# Interface mutations in a minibinder for a response regulator receiver domain

## Sequences and site

Target, a bacterial response regulator receiver domain-containing protein: MTTAQTVLIVEDEFLIRLSACETFTEAGFVVLQAESGEQAVEILSDDSQIDVVFTDIRLGGALTGWDVAEEARIKRPDVRVIYASGNAIDPTRNVSGSQFFGKPYDPEVIVDACRRPAAR

Starting minibinder, 89 residues: MSEEEREERLRERLEILIEGLRELKDLYEELEGADPSEFDYTLTRIRTYRMAIAREYRKLKAEYGDRVDPLFAELKDEFDDDDFLEYFR

Structure prediction before any mutation:
Amino acid sequence: MTTAQTVLIVEDEFLIRLSACETFTEAGFVVLQAESGEQAVEILSDDSQIDVVFTDIRLGGALTGWDVAEEARIKRPDVRVIYASGNAIDPTRNVSGSQFFGKPYDPEVIVDACRRPAAR
Amino acid sequence: MSEEEREERLRERLEILIEGLRELKDLYEELEGADPSEFDYTLTRIRTYRMAIAREYRKLKAEYGDRVDPLFAELKDEFDDDDFLEYFR
Repeated sequence: MTTAQTVLIVEDEFLIRLSACETFTEAGFVVLQAESGEQAVEILSDDSQIDVVFTDIRLGGALTGWDVAEEARIKRPDVRVIYASGNAIDPTRNVSGSQFFGKPYDPEVIVDACRRPAAR
Repeated sequence: MSEEEREERLRERLEILIEGLRELKDLYEELEGADPSEFDYTLTRIRTYRMAIAREYRKLKAEYGDRVDPLFAELKDEFDDDDFLEYFR
């Protein structure tokens, strides 16, 4: 029994979040959205099925996309993590097996990445 | 969805784009006062907003056709500001 993938999209800028959420919804994903790292961590604290976390690194609150990804992996060790990056990345905090996409990104490119098997 | 509901939804979506254009104007103004350490960050936000606006507008034109351009022009009257047009190149 195959179900649609669930993606958590973490983006503090409304129009950008709307654009990404619409694109993933149109591609058949179940979409959860968060406007802050704090909201994302709240969503991740329960046992909801989340197959992908797509997060901006630099968020408006105290928590970053690094924190969000680390939190996601606590209950979901195999969750796919995709970071959106605008600048040179302060290295060292990305979770294992994660991917980076530069800003500005086309949300359809991110969707396509989620449909491909993870690299071996 | 009725034609009335469809037209109202188009207007709502275009108003979101108008708000995006307001944010873009604010970002260009931020760039004028930006500390060098924040310049690349603000530019990235500008580029990201421009792409999102363009993508959504293309989707609206594909979905609603000839209704989009005249309605967007009507809603854009508040952006009849020469300074803003200079920033939006």

The target site combines a helical surface bearing Phe14, Leu15, Ile16, Leu18, Ser19 and Glu22 with loops carrying Glu13, Arg58 and Lys103 to Asp106. The binder approaches mainly through helix 2, with some contact from helix 1. All structures and outcomes here come from computation, and no affinity has been measured. Each candidate is compared with the parent sequence, the best design up to that point.

## The hydrophobic surface and its charged neighbors

The first candidate combines Gly20 to Lys with Met51 to Phe and ranks far worse. No reliable complex is predicted. In the parent, Gly20 of helix 1 only grazes target Leu15, while Met51 of helix 2 rests on target Pro104. A long, charged lysine may not fit beside the leucine, but either mutation could be responsible.

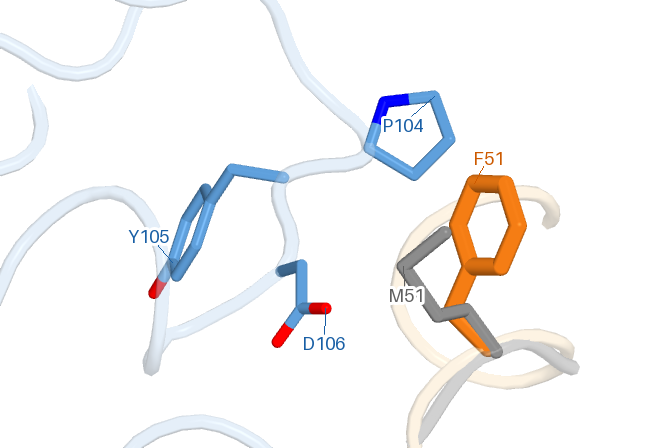
Met51 to Phe, overlaid on the parent's pose near target Pro104, Tyr105 and Asp106, with the old side chain gray, the new one orange and target residues blue. In every panel, a dashed line is a polar contact in that particular model; some don't hold up in repeat predictions, and the text doesn't count them.

With Glu38 to Gln and Tyr49 to Pro, computed binding goes down sharply, and the binder has no well-defined placement. Glutamine cannot keep Glu38's salt bridge to target Arg58. Proline removes the ring that covers target Glu13, Leu15 and Ile16, and probably distorts helix 2 as well.

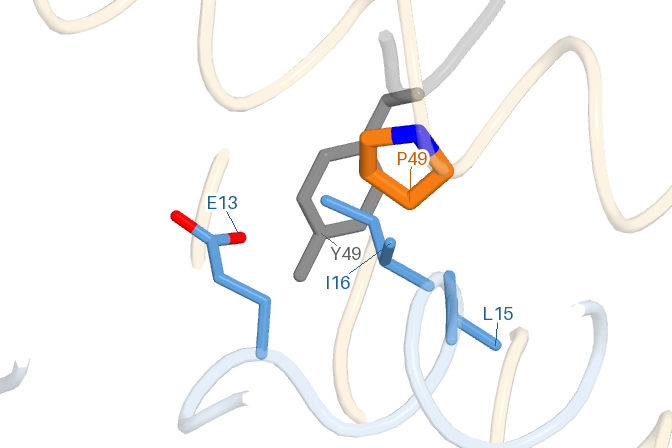
Tyr49 to Pro beside target Glu13, Leu15 and Ile16.

Glu38 to Ile together with Tyr41 to Lys is expected to hurt greatly. Both original residues engage target Arg58, by salt bridge and by packing respectively. Removing the acid and adding a positive charge plausibly repels that arginine, and the model finds no convincing binding mode.

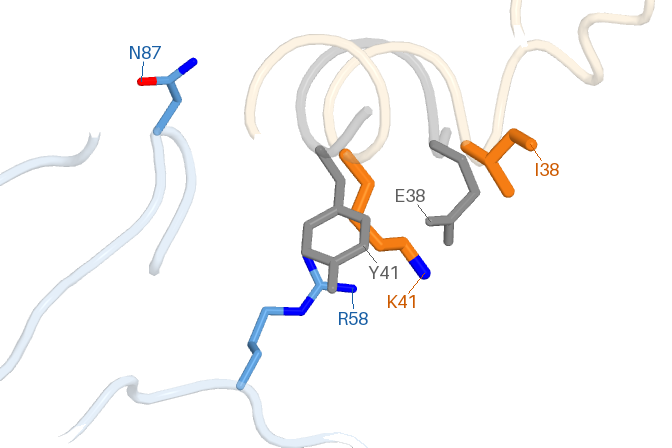
Tyr41 to Lys and Glu38 to Ile near target Arg58 and Asn87.

Pairing Met51 to Leu with Arg55 to Glu also ranks far worse, leaving the complex uncertain. Arg55, on helix 2, hydrogen bonds to target Ser19 and Thr23, pairs with Asp106 and Glu108, and lies against Pro107. Glutamate would face those two acids with a like charge, though altered packing on target Pro104 at position 51 may contribute.

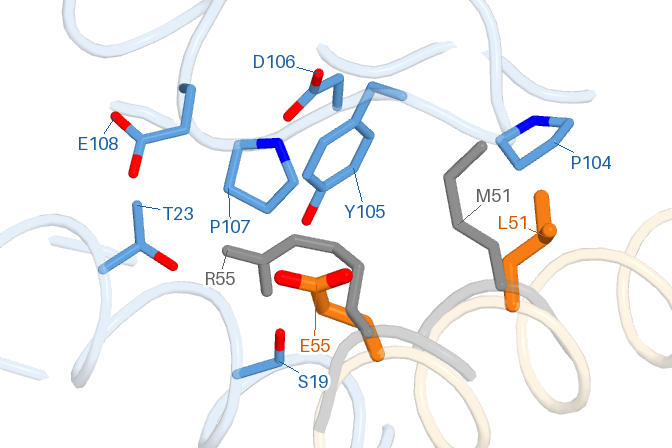
Arg55 to Glu and Met51 to Leu near target Ser19, Thr23 and Pro104 to Glu108.

Tyr49 to Phe with Arg55 to His leaves computed binding about level. Phenylalanine covers the same target residues as tyrosine, suggesting that the ring matters more than the hydroxyl. Histidine keeps only the hydrogen bond to target Ser19, so the arginine's salt bridges appear dispensable in this combination.

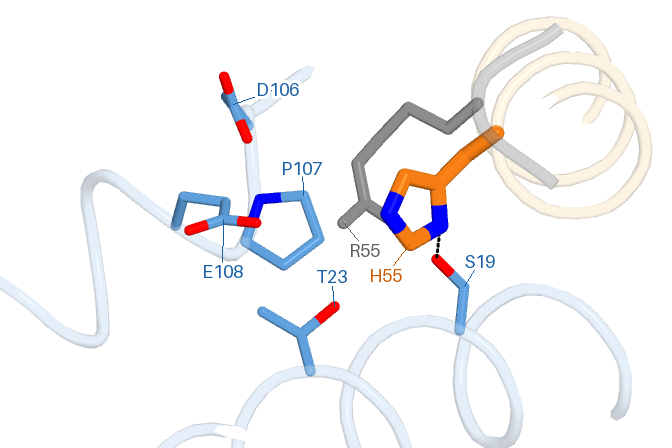
Arg55 to His near target Ser19, Thr23, Asp106 and Glu108.

A candidate carrying Tyr41 to His and Pro70 to Lys ranks about the same. His41 still lies against target Arg58 and adds a hydrogen bond, so a smaller polar ring seems acceptable. Position 70, in helix 3, has no lasting target contact with either residue.

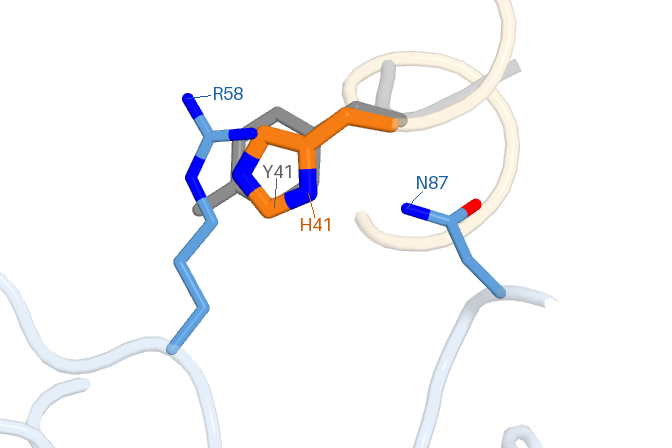
Tyr41 to His near target Arg58 and Asn87.

## Helix 2 along the target's Pro104 to Pro107 segment

Thr48 to Tyr plus Arg55 to Pro is expected to reduce affinity severely. No dependable pose emerges. Tyrosine may be too bulky where threonine meets target Ile16, and proline both removes Arg55's contacts and interrupts the helix's backbone hydrogen bonding.

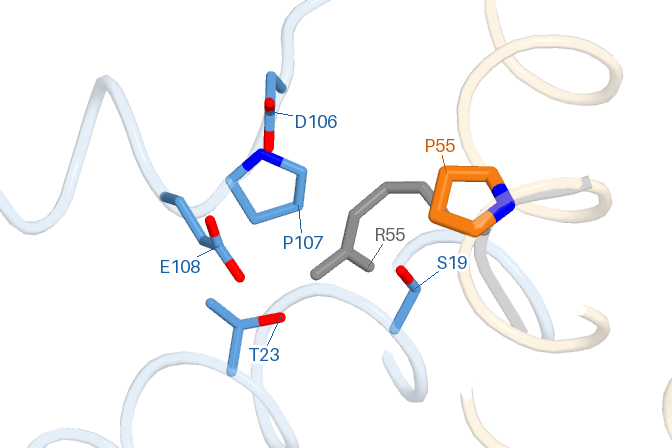
Arg55 to Pro, overlaid on the parent's pose near target Ser19, Thr23 and Asp106 to Glu108.

Arg55 to Leu, made alone, is expected to enhance affinity. Leucine gives up the hydrogen bonds and salt bridges and simply packs against target Pro107. The lost contacts do not explain a gain, but a compact, helix-favoring side chain may cost less to bury and immobilize than arginine. This candidate becomes the parent sequence.

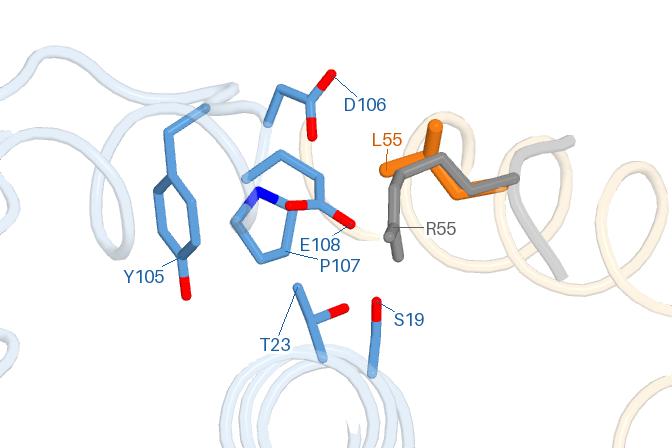
Arg55 to Leu near target Ser19, Thr23, Asp106 and Pro107.

Met51 to Phe and Lys76 to Leu together make little difference to computed binding. Met51 now touches target Pro104 and Tyr105, and phenylalanine extends this to Asp106. Position 76, in helix 3, stays off the target. Tolerance of Phe51 points to Lys20 as the likelier problem in the first candidate, although the parent has since changed.

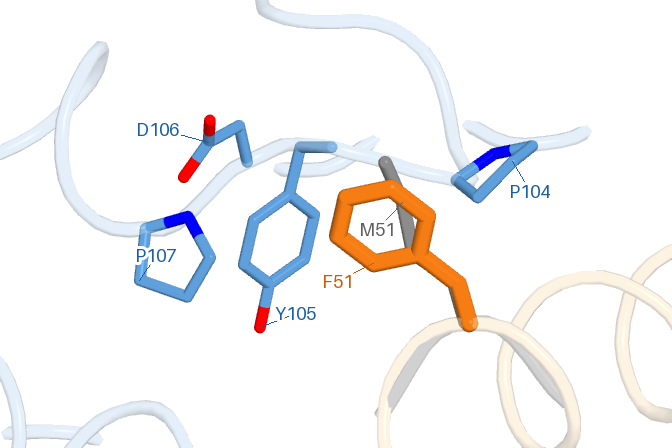
Met51 to Phe beside target Pro104 to Pro107.

Glu38 to Asp combined with Met51 to Glu ranks worse. The binder adopts a different pose, in which Asp38 makes no salt bridge to target Arg58 and Glu51 lies against target Gln33 instead of Pro104 and Tyr105. A shorter reach at 38, a charge on a nonpolar contact at 51, or both could drive the shift.

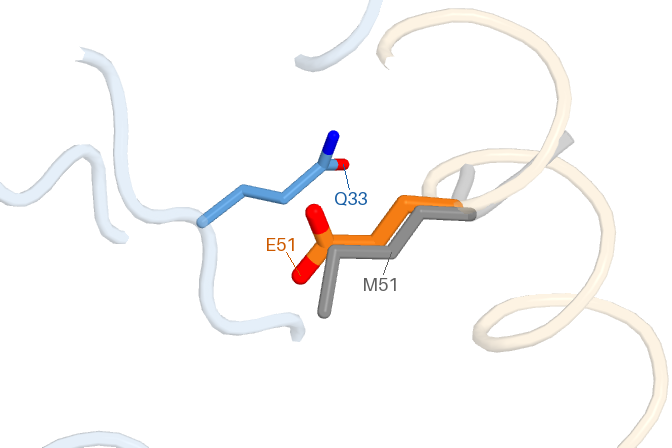
Met51 to Glu near target Gln33, with the parent binder overlaid on the candidate's pose.

Computed binding goes down steeply with Tyr41 to Gln and Met51 to Lys, and the model cannot place the binder with confidence. The ring against target Arg58 is gone, and a charge replaces the methionine on target Pro104 and Tyr105. Both charged residues tried at 51 thus accompany losses, though neither is tested alone.

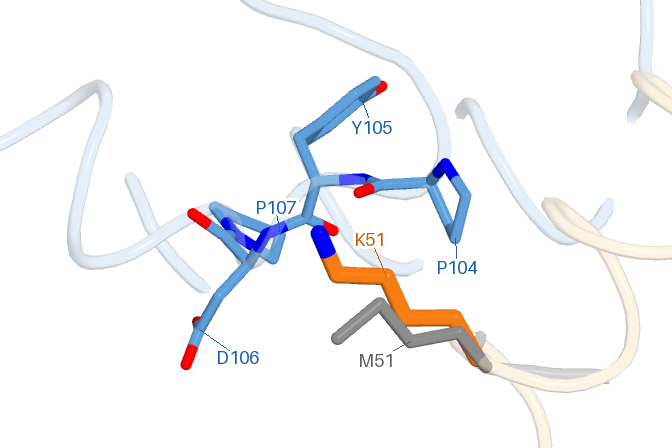
Met51 to Lys, overlaid on the parent's pose near target Pro104 to Pro107.

## The surface around target Leu15 and Ser19

Ala52 to Thr with Arg89 to Gln is expected to help. Threonine keeps alanine's contacts with target Leu15 and Ile16 and may fill the space more fully. Binder Glu56 now touches and hydrogen bonds to target Ser19, while Lys59 loses a hydrogen bond to target Thr23. The C-terminal residue 89 makes no persistent contact, so Thr52 is the more direct explanation, though it is not isolated. Both mutations enter the parent sequence.

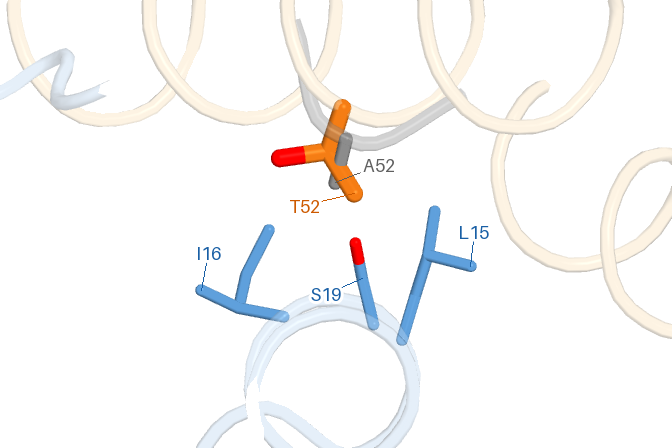
Ala52 to Thr beside target Leu15, Ile16 and Ser19.

With Arg9 to Leu and Glu56 to Asp, computed binding goes up. Asp56 keeps the hydrogen bond to target Ser19 with less packing, and remains near the like-charged target Glu22. Position 9, in helix 1, stays clear of the target, but binder Arg13 gains contact with target Leu18 and Lys59 recovers its bond to Thr23. Either mutation might let the helices settle differently, and both are carried forward.

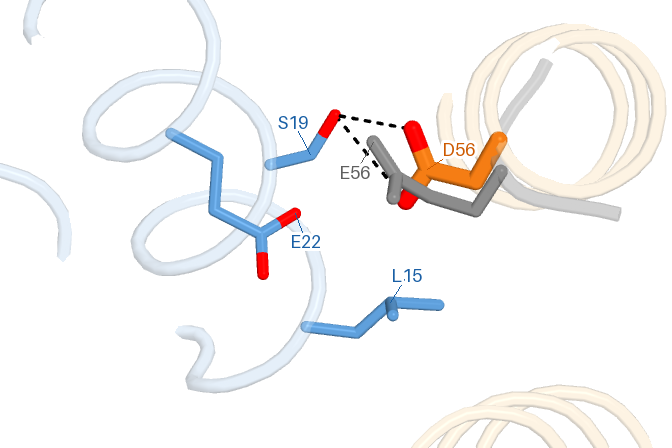
Glu56 to Asp near target Leu15, Ser19 and Glu22.

## Helix 2 and the surrounding helices

Arg47 to Glu alongside Arg50 to Lys ranks worse. Position 47 still packs on target Pro104, and position 50 has no regular target contact before or after. Binder Arg13 loses its contact with target Leu18, while Asp56 is no longer close to Glu22. The charge reversal may be unfavorable on this acid-rich target, but the contacts give no clear cause.

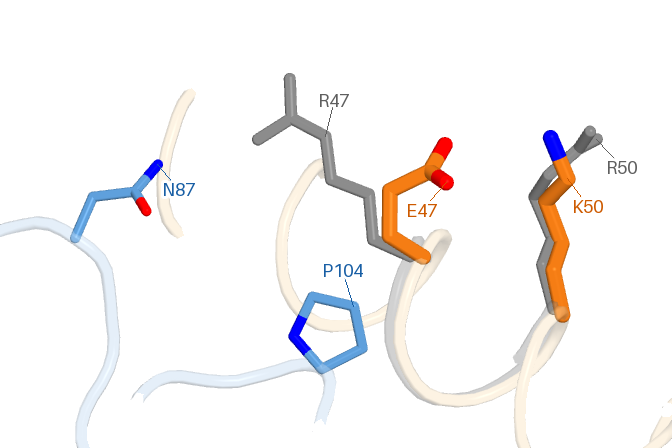
Arg47 to Glu and Arg50 to Lys near target Asn87 and Pro104.

Phe88 to Met leaves the ranking essentially unchanged. Neither side chain, in helix 4, engages the target, and one hydrophobic residue apparently substitutes adequately for the other.

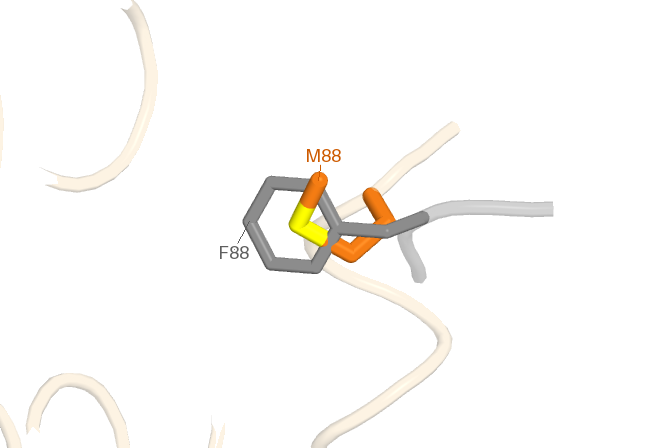
Phe88 to Met, with no target residue close enough to be drawn.

Leu14 to Ser with Asp56 to Glu is expected to reduce affinity. Glutamate again packs on target Ser19, yet three binder contacts disappear: Arg13 with Leu18, Lys59 with Thr23, and Leu55 with Asp106, its packing partner in this parent. Binder Glu23 also approaches the like-charged target Glu13, while Thr48 gains contact with target Lys103. Position 14 does not touch the target, but serine there could destabilize helix 1.

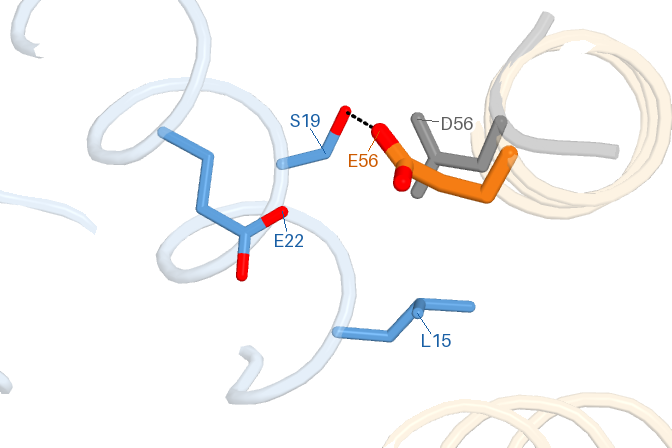
Asp56 to Glu near target Leu15, Ser19 and Glu22.

The combination of Thr48 to Ile and Leu55 to Tyr ranks far worse. Ile48 reaches target Lys103 and Pro104 as well as Ile16, and Tyr55 rests on Pro107 instead of Asp106. Binder Glu23 again nears target Glu13. Broader contact evidently does not ensure a better fit, and the larger side chains may shift helix 2 unfavorably.

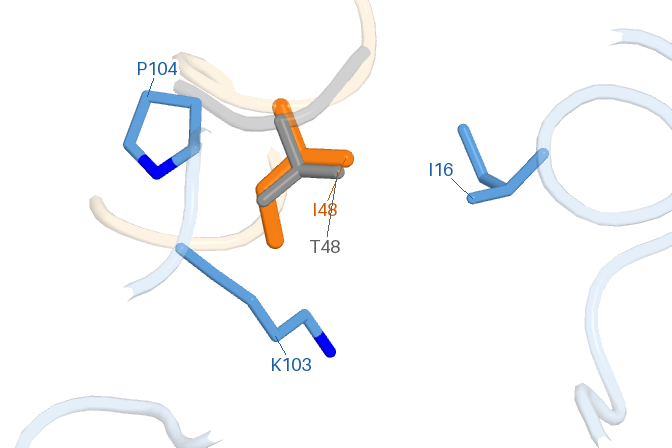
Thr48 to Ile beside target Ile16, Lys103 and Pro104.

For Arg13 to Phe with Asp56 to Glu, computed binding goes down. Arg13, in helix 1, packs on target Leu18 and Glu22 and forms a salt bridge with the latter, whereas phenylalanine only brushes Glu22. Glu56 keeps the Ser19 hydrogen bond but stays near target Glu22, now without Arg13 to offset the charge. Leu55 again loses target Asp106. Every comparison at position 56 favors aspartate, although each involves a second mutation.

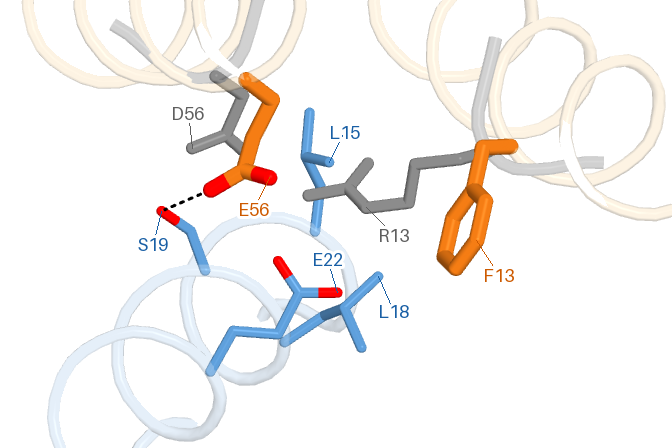
Asp56 to Glu and Arg13 to Phe near target Leu15, Leu18, Ser19 and Glu22.

## The resulting interface

The best design carries Arg9 to Leu, Ala52 to Thr, Arg55 to Leu, Glu56 to Asp and Arg89 to Gln. It ranks far better than the start, and its interface is predicted with confidence.

Final sequence: MSEEEREELLRERLEILIEGLRELKDLYEELEGADPSEFDYTLTRIRTYRMTIALDYRKLKAEYGDRVDPLFAELKDEFDDDDFLEYFQ

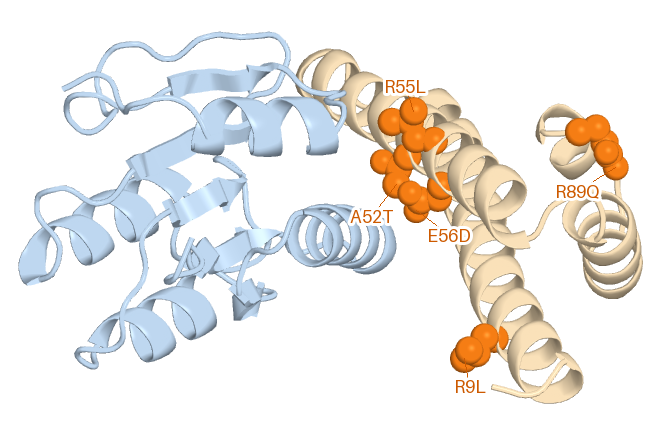
The whole final complex, with the target pale blue, the binder pale orange and side chains that differ from the start as orange spheres.

The predictions favor a helix with a largely nonpolar center. Against target Leu15 and Ile16, the binder presents an aromatic ring at 49, small threonines at 48 and 52, and Ile53, while its own Ile16 covers target Phe14 and Leu18. Target Pro104 and Tyr105 suit methionine or phenylalanine at 51. Leucine at 55, beside target Asp106 and Pro107, is the only gain traced to a single mutation.

Around this center, the favored design pairs Glu38 and a ring at 41 with target Arg58, Arg45 with target Glu13, Arg13 with target Glu22, and Lys59 with target Thr23 and Glu26. It keeps Arg47 against target Pro104 and places the short Asp56 at target Ser19.

The predictions argue against proline in helix 2, charge at 51, lysine at 20 or 41, glutamate at 47 or 55, larger residues at 48, tyrosine at 55, and loss of Glu38 or Arg13. Each of these cautions rests on paired mutations, so the individual costs remain uncertain.